The starting design was a 69-residue minibinder whose two helices, joined by a loop, lay across the strands of its target, an outer membrane protein beta-barrel domain-containing protein from Flavobacteriales.

Target sequence: MKKIILTVAAVFAFGIANAQEGQFKIGAHVGLPMGDIKDAFSLNVGADVAYLWEIDEQFKVGATTGYTTFLGKTSTTDLGPFGSIEVKTDPIGFLPLAGTAQYTIAEDFFIGADLGYAIYVGKGTSDGGVYYQPKFGYQTDKFEVFAGYKGISRDGGSISSLNLGFNYKL

Starting design: DNSEERRKMLLRIFLAIFYFVKQKLLDLIEEVDNSGMSDEDKAEEKGIINTAIAMVDMMIEVVEEELAQ

Predicted structure:
Amino acid sequence: MKKIILTVAAVFAFGIANAQEGQFKIGAHVGLPMGDIKDAFSLNVGADVAYLWEIDEQFKVGATTGYTTFLGKTSTTDLGPFGSIEVKTDPIGFLPLAGTAQYTIAEDFFIGADLGYAIYVGKGTSDGGVYYQPKFGYQTDKFEVFAGYKGISRDGGSISSLNLGFNYKL
Amino acid sequence: DNSEERRKMLLRIFLAIFYFVKQKLLDLIEEVDNSGMSDEDKAEEKGIINTAIAMVDMMIEVVEEELAQ
Repeated sequence: MKKIILTVAAVFAFGIANAQEGQFKIGAHVGLPMGDIKDAFSLNVGADVAYLWEIDEQFKVGATTGYTTFLGKTSTTDLGPFGSIEVKTDPIGFLPLAGTAQYTIAEDFFIGADLGYAIYVGKGTSDGGVYYQPKFGYQTDKFEVFAGYKGISRDGGSISSLNLGFNYKL
Repeated sequence: DNSEERRKMLLRIFLAIFYFVKQKLLDLIEEVDNSGMSDEDKAEEKGIINTAIAMVDMMIEVVEEELAQ
């Protein structure tokens, strides 16, 4: 949906126009596929890049992107007396383009969320989806860790995972 | 008031979430070991899962260090 892409672009442009000093974050995440996809996918992994501007002492907004992939399960299908075959589900990858916001609820803790669109990256043709990730984290001046619930909502169902991540602050 | 006790309680909750995820990754290693995959495919899958476990272990260590002050 183009409205979400426009919203992300507006948040990014607003941040650039109003902030002189932003902060990069770079890191990685791992996740446990949840819901309907957990029978087909075993693991979510990816990398994160974000740029955030401090609006006030507690509130930061910015943009985030990266790459995230859901690794397919491999299974053996028994054909009875004629042997067996190994079947591997292809991974499903996405490149999210999202706005991100963080609110510090205590000196070291924050709540946050990402909202945007995840572009499908992979074999064949598939749809992207609306990307969202509410999250909770702990931060210092140099790094953060977070737990989040990532969702990519598209026609025919949602792709979701329970994620943990680590970001260095640059 | 109770700000330091609240901080430690929240860190312990966060740590519990990390240990929960770590256990699920360990269960996944066992699932791969018990699968019918070739030895080469098993090693590749476990390599990725073990990398994820190492990331969670690093995050656990970071949180434990913050908890101990």

On the binder's first helix, Leu10, Leu11 and Phe14 covered an aromatic patch formed by target Phe109, Phe136 and Tyr138, while Val21, Lys24 and Leu25 gathered around target Leu32. On the second helix, Met55 lay over target Ala28 to Val30, Met59 over target Leu164 to Phe166, and Glu66 hydrogen-bonded to target Tyr138. Nothing here was measured: the structures were computed, and each outcome came from comparing the modelled interfaces. Each round altered the current lead, initially the starting design.

Round 1 changed leucine 10 to arginine and lysine 24 to threonine, and was predicted to destabilize the complex strongly. Leu10 had rested on target Phe109 and Lys24 on target Leu32. The variant could not be placed reliably, and either the new charge or the shorter side chain could have been responsible.

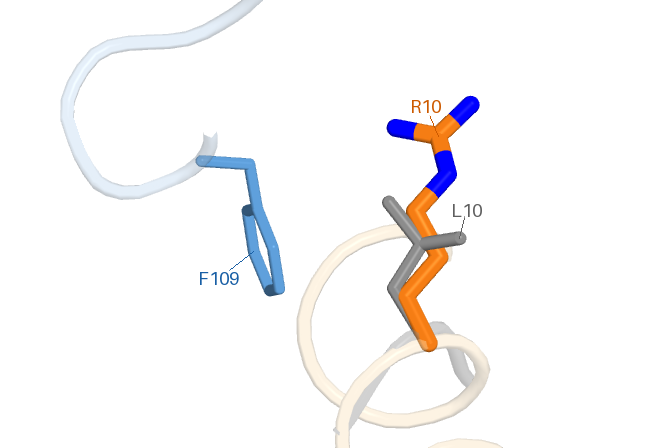
Leucine 10 to arginine beside target Phe109, overlaid on the earlier pose, with the old side chain gray, the new one orange and target residues blue. Throughout, dashed lines are the polar contacts of just the one model drawn; only those that persist from model to model count as bonds in the text.

Round 2 combined phenylalanine 18 to tyrosine, methionine 37 to valine and alanine 52 to isoleucine, for a large predicted loss. Phe18 had touched target Val145 and Leu164, the loop residue Met37 target Thr74 and Glu86, and Ala52 target Val30. No dependable binding mode emerged, and the three effects could not be separated.

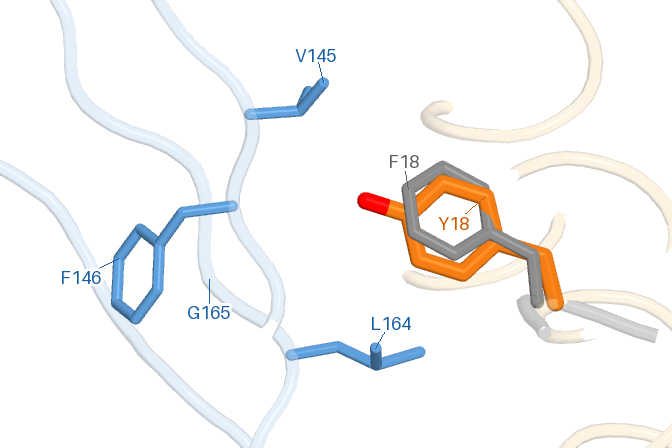
Phenylalanine 18 to tyrosine, overlaid on the earlier pose near target Val145 and Leu164.

In round 3, phenylalanine 14 to asparagine was predicted to be highly deleterious. The ring had spanned target Phe136, Gly137, Val145 and Phe146, and without it the binder's position became uncertain. A small polar amide probably could not cover this broad, nonpolar stretch of strands.

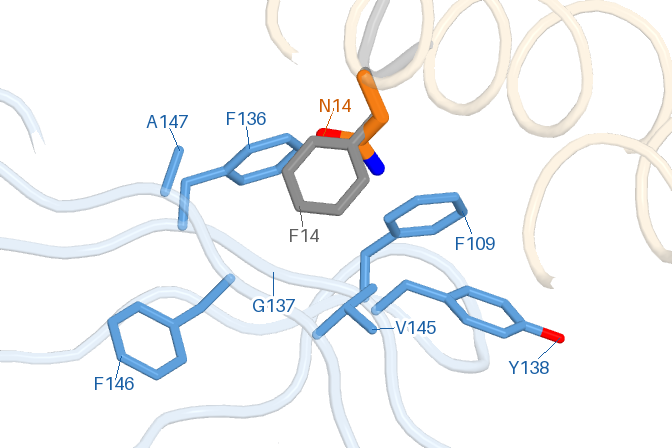
Phenylalanine 14 to asparagine among target Phe136, Gly137, Val145 and Phe146.

Round 4 changed isoleucine 17 to methionine, alanine 52 to isoleucine and valine 56 to isoleucine, and predicted affinity decreased sharply. Ile17 had only grazed target Ala147 and Leu164, whereas Ala52 sat against target Val30 and Val56 against target Leu164. Extra bulk may have crowded the second helix, though there was no trustworthy pose to confirm it.

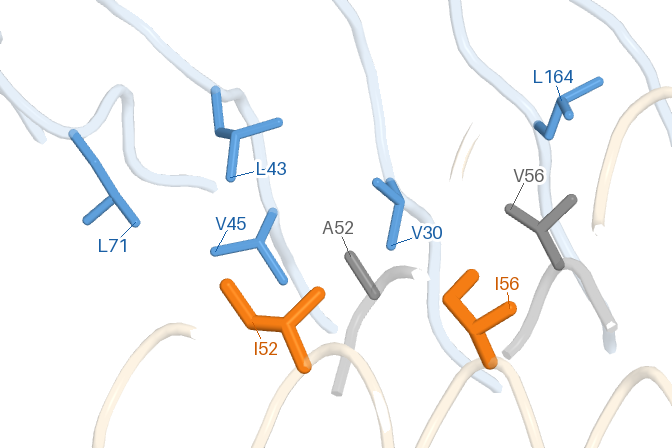
Alanine 52 to isoleucine and valine 56 to isoleucine, with target Val30, Leu43 and Leu164.

Isoleucine 49 to valine and glutamate 66 to arginine, in round 5, gave a large predicted loss. Ile49 had made marginal contact with target Leu43, while Glu66 both leaned on and hydrogen-bonded to target Tyr138. That made position 66 the likelier cause, but the variant's own contacts were unresolved.

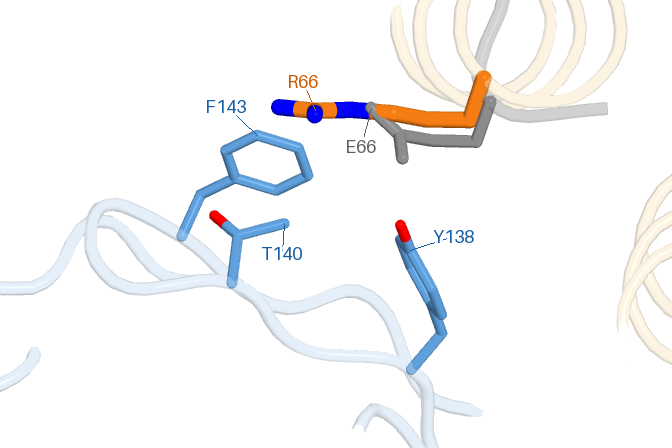
Glutamate 66 to arginine near target Tyr138, Thr140 and Phe143.

Round 6 paired leucine 28 to glutamate with glutamate 66 to tyrosine and was predicted to be severely destabilizing. It altered both ends of the interface, where Leu28 had met target Ser42 and Glu66 target Tyr138. The binder found no clear placement, so neither end could be singled out.

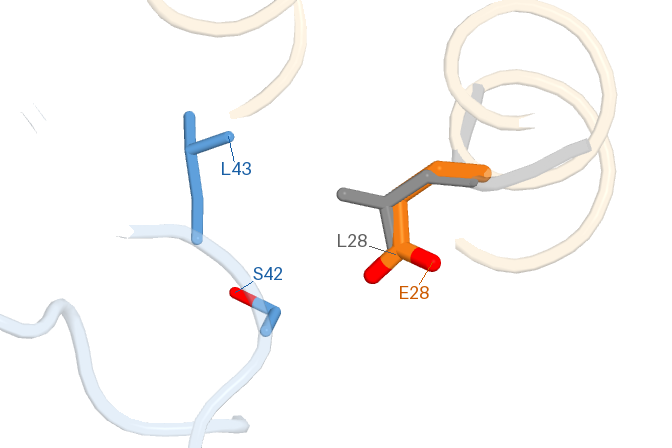
Leucine 28 to glutamate, overlaid on the earlier pose beside target Ser42 and Leu43.

With glutamate 66 to lysine alone in round 7, predicted affinity fell steeply. The binding mode was again uncertain. Lysine cannot accept a hydrogen bond from the hydroxyl of target Tyr138 as a carboxylate can, and it reverses the charge, either of which may have mattered.

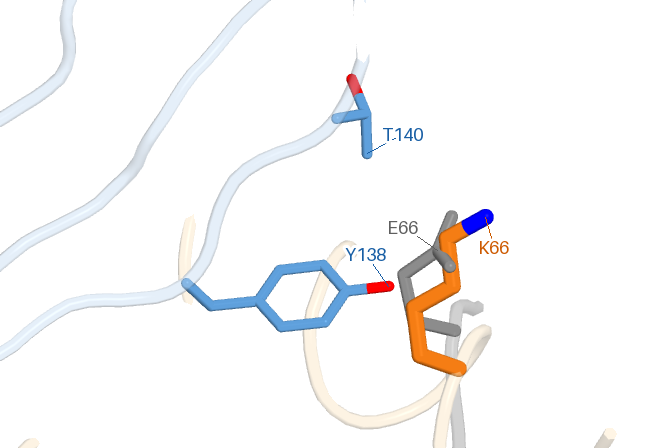
Glutamate 66 to lysine next to target Tyr138 and Thr140.

In round 8, phenylalanine 18 to glutamate was predicted to stabilize the complex. Glu18 kept the contact with target Leu164 but gave up target Val145. Elsewhere, binder Arg6 formed a salt bridge with Glu107 in a target loop, binder Arg7 settled against the same residue, and binder Phe14 traded target Gly137 for Ala147. Removing the ring may have let the first helix reseat, since the local contacts alone did not explain the gain. This variant became the current lead.

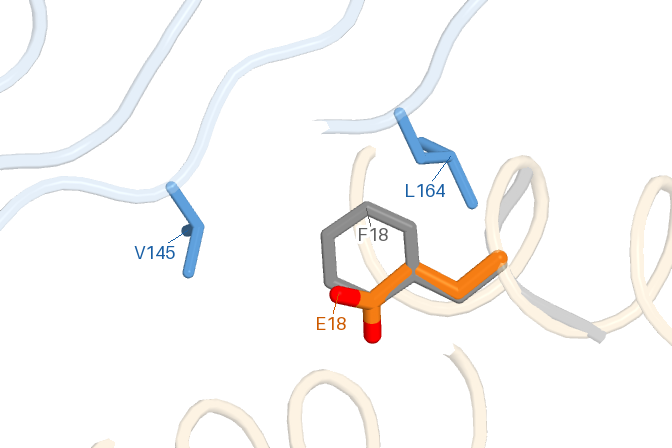
Phenylalanine 18 to glutamate beside target Val145 and Leu164.

Round 9 changed methionine 59 to lysine, at a large predicted cost. Met59 had nestled among target Val145, Leu164, Gly165 and Phe166, and the variant had no convincing pose. Lysine is similarly long and flexible, so the likely problem was a charge in nonpolar surroundings.

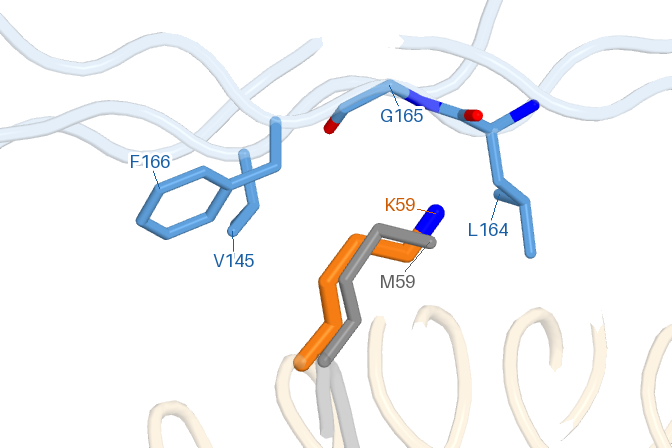
Methionine 59 to lysine among target Val145, Leu164, Gly165 and Phe166.

Valine 56 to leucine, in round 10, was predicted to be strongly deleterious. Although larger, leucine only brushed target Leu164, which valine had pressed against. Binder Phe14 gained that residue, but binder Phe20, Leu25 and Met55 lost target Leu162, Leu32 and His29, respectively. The longer side chain seemingly disturbed the seating of both helices.

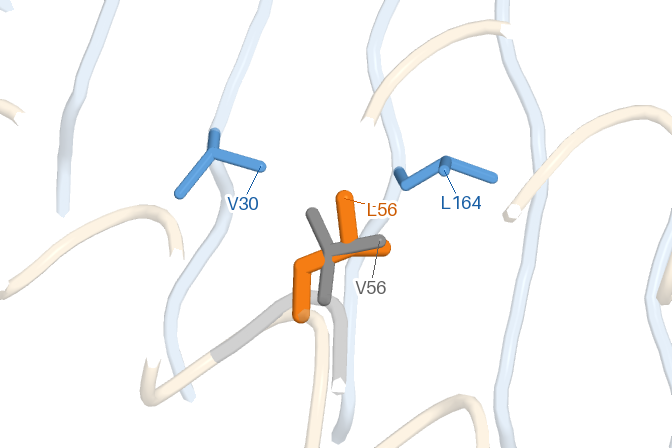
Valine 56 to leucine with target Val30 and Leu164.

Round 11 changed arginine 6 to methionine, lysine 24 to threonine and glutamate 66 to arginine, and predicted affinity decreased greatly. Met6 lost the salt bridge to target Glu107 and scarcely reached target Ala106, while binder Arg7 also left Glu107. Thr24 still touched target Leu32. Arg66 retained a hydrogen bond to target Tyr138 and added a salt bridge to target Asp108, so those interactions were evidently not enough.

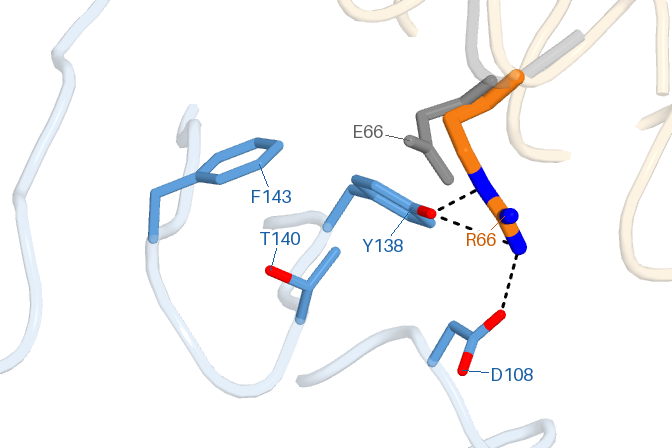
Glutamate 66 to arginine with target Asp108, Tyr138 and Phe143.

Round 12 brought arginine 7 to lysine, phenylalanine 14 to isoleucine and valine 62 to alanine, and a large predicted loss. Lys7 moved from target Glu107 to pair with Asp108 and touch Phe109, and binder Arg6 lost its salt bridge. Ile14 kept target Phe136 but exchanged Val145, Phe146 and Ala147 for Phe109 and Gly137, while Ala62 stayed on target Phe143. Losing the ring's reach would fit round 3, though it was not isolated here.

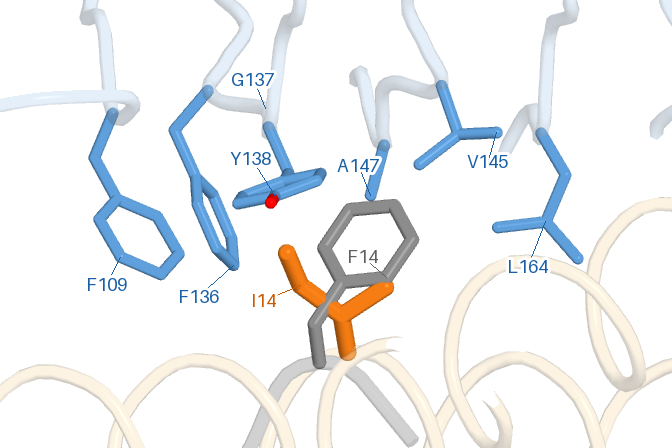
Phenylalanine 14 to isoleucine among target Phe109, Phe136, Gly137 and Val145.

In round 13, glutamate 66 to methionine was predicted to destabilize the complex substantially. Methionine still lay against target Tyr138 but made no hydrogen bond, and binder Ile17 gained target Ala147. In this background, the polar interaction probably contributed something that packing did not replace.

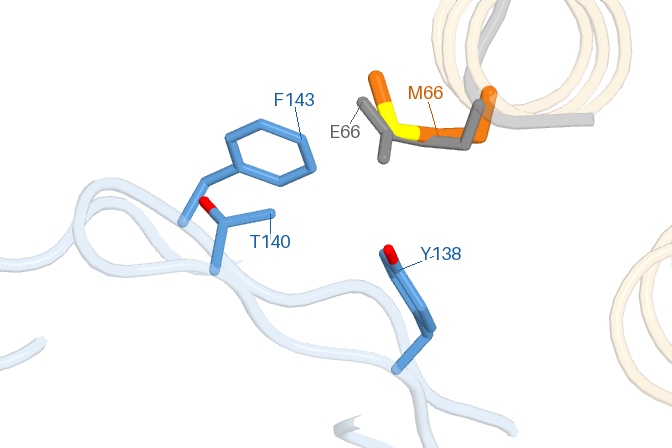
Glutamate 66 to methionine near target Tyr138, Thr140 and Phe143.

Phenylalanine 20 to leucine, in round 14, was predicted to be deleterious. The ring had reached target Leu162, whereas leucine, presumably too short, held no consistent contact. Binder Ala52 also parted from target Leu43.

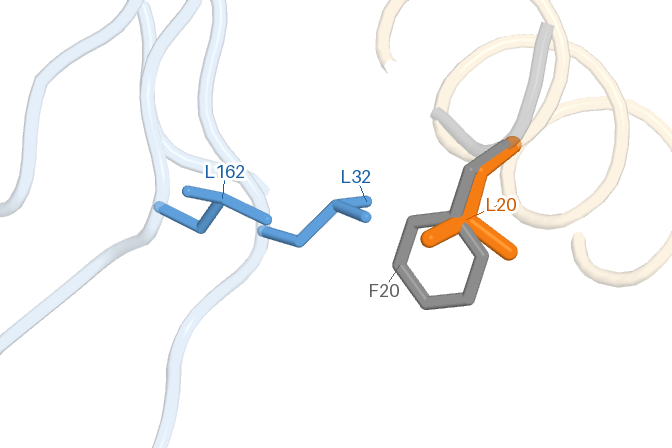
Phenylalanine 20 to leucine with target Leu32 and Leu162.

Round 15 changed arginine 6 to serine and lysine 24 to tyrosine, and was predicted to be roughly neutral. Ser6 gave up the salt bridge to target Glu107, while Tyr24 kept target Leu32 and hydrogen-bonded to the backbone of target Ser42. Nonpolar contacts also shifted, with binder Phe14 and Ile17 gaining target Leu164 and binder Phe20 losing target Leu162. Gains and losses may have cancelled, and the current lead stood.

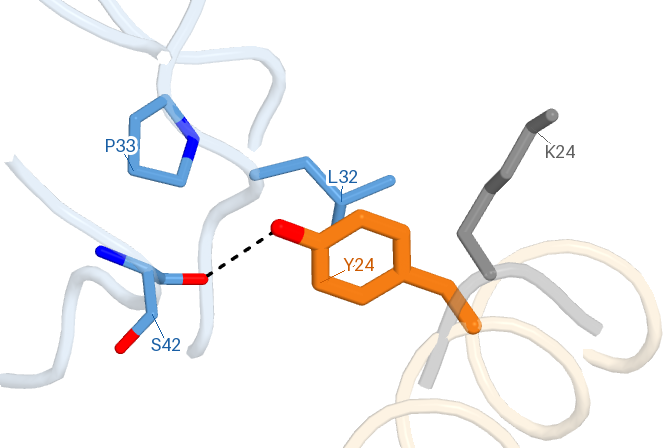
Lysine 24 to tyrosine beside target Leu32, Pro33 and Ser42.

Round 16 paired methionine 58 to phenylalanine with glutamate 66 to valine, and predicted affinity increased. Phe58 took over the contact with target Phe166, and Val66 touched target Tyr138 without a hydrogen bond. Binder Arg6 and Arg7 left target Glu107, with Arg7 bridging to target Asp108, and binder Leu10 and Phe14 gained target Ile105 and Phe109, respectively. Contact between aromatic rings may have outweighed the missing hydrogen bond, but neither substitution was tested alone. Both entered the current lead.

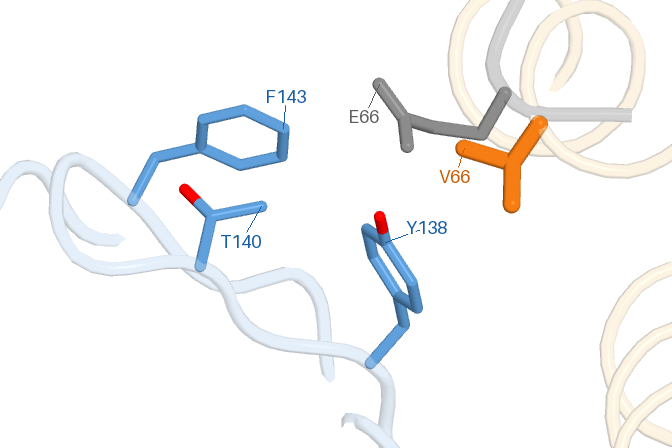
Glutamate 66 to valine near target Tyr138, Thr140 and Phe143.

Leucine 10 to glycine, isoleucine 17 to leucine and valine 66 to glutamate, in round 17, were together predicted to be beneficial. Gly10 lost target Ile105 and only skimmed Phe109, while Leu17 moved from target Phe136 to Leu164. Glu66 restored the hydrogen bond to target Tyr138 and also touched Phe143. Binder Arg6 and Arg7 returned to target Glu107, and binder Val62 reached target Phe166. The recovered polar contacts plausibly helped, although no single substitution could be credited. All three were kept.

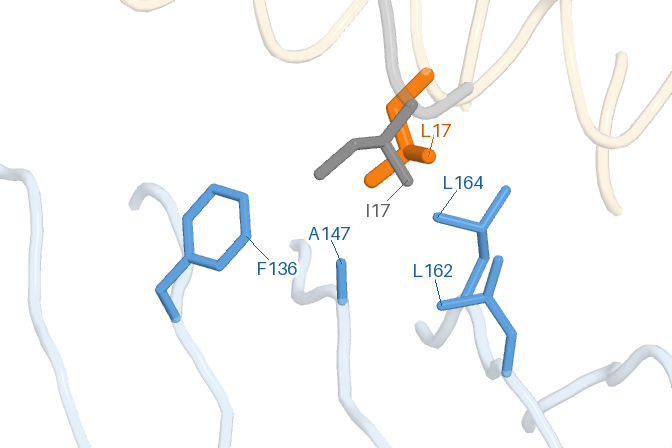
Isoleucine 17 to leucine among target Phe136, Ala147, Leu162 and Leu164.

That variant was the best overall, with a confidently modelled interface and a large predicted gain over the start. It differed from the starting design by Gly10, Leu17, Glu18 and Phe58.

Final design: DNSEERRKMGLRIFLALEYFVKQKLLDLIEEVDNSGMSDEDKAEEKGIINTAIAMVDFMIEVVEEELAQ

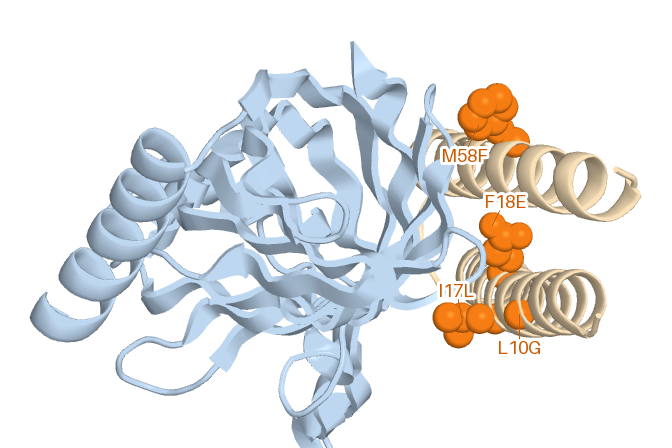
The final complex, with the target pale blue, the binder pale orange and side chains that differ from the start as orange spheres.

The predictions favored a closely fitted nonpolar face over the target's strands, with polar contacts at its edges. The clearest preferences were an aromatic ring at binder position 14, over target Phe136 and Val145 to Ala147, a compact valine at 56 against target Leu164, and an uncharged methionine at 59 along target Leu164 to Phe166. Phenylalanine was preferred to leucine at 20, although its contact did not persist in the final model. Glutamate outperformed phenylalanine at 18, whereas binder Gly10, Leu17 and Phe58 were supported only in combinations.

At the edges, the predictions favored binder Glu66 hydrogen-bonded to target Tyr138, though valine was tolerated alongside binder Phe58. The salt bridge from binder Arg6 to target Glu107 accompanied two gains but was dispensable. The substitutions to avoid, each predicted to be very costly alone, were a small polar residue at 14, the bulkier leucine at 56, a positive charge at 59, and lysine or methionine at 66.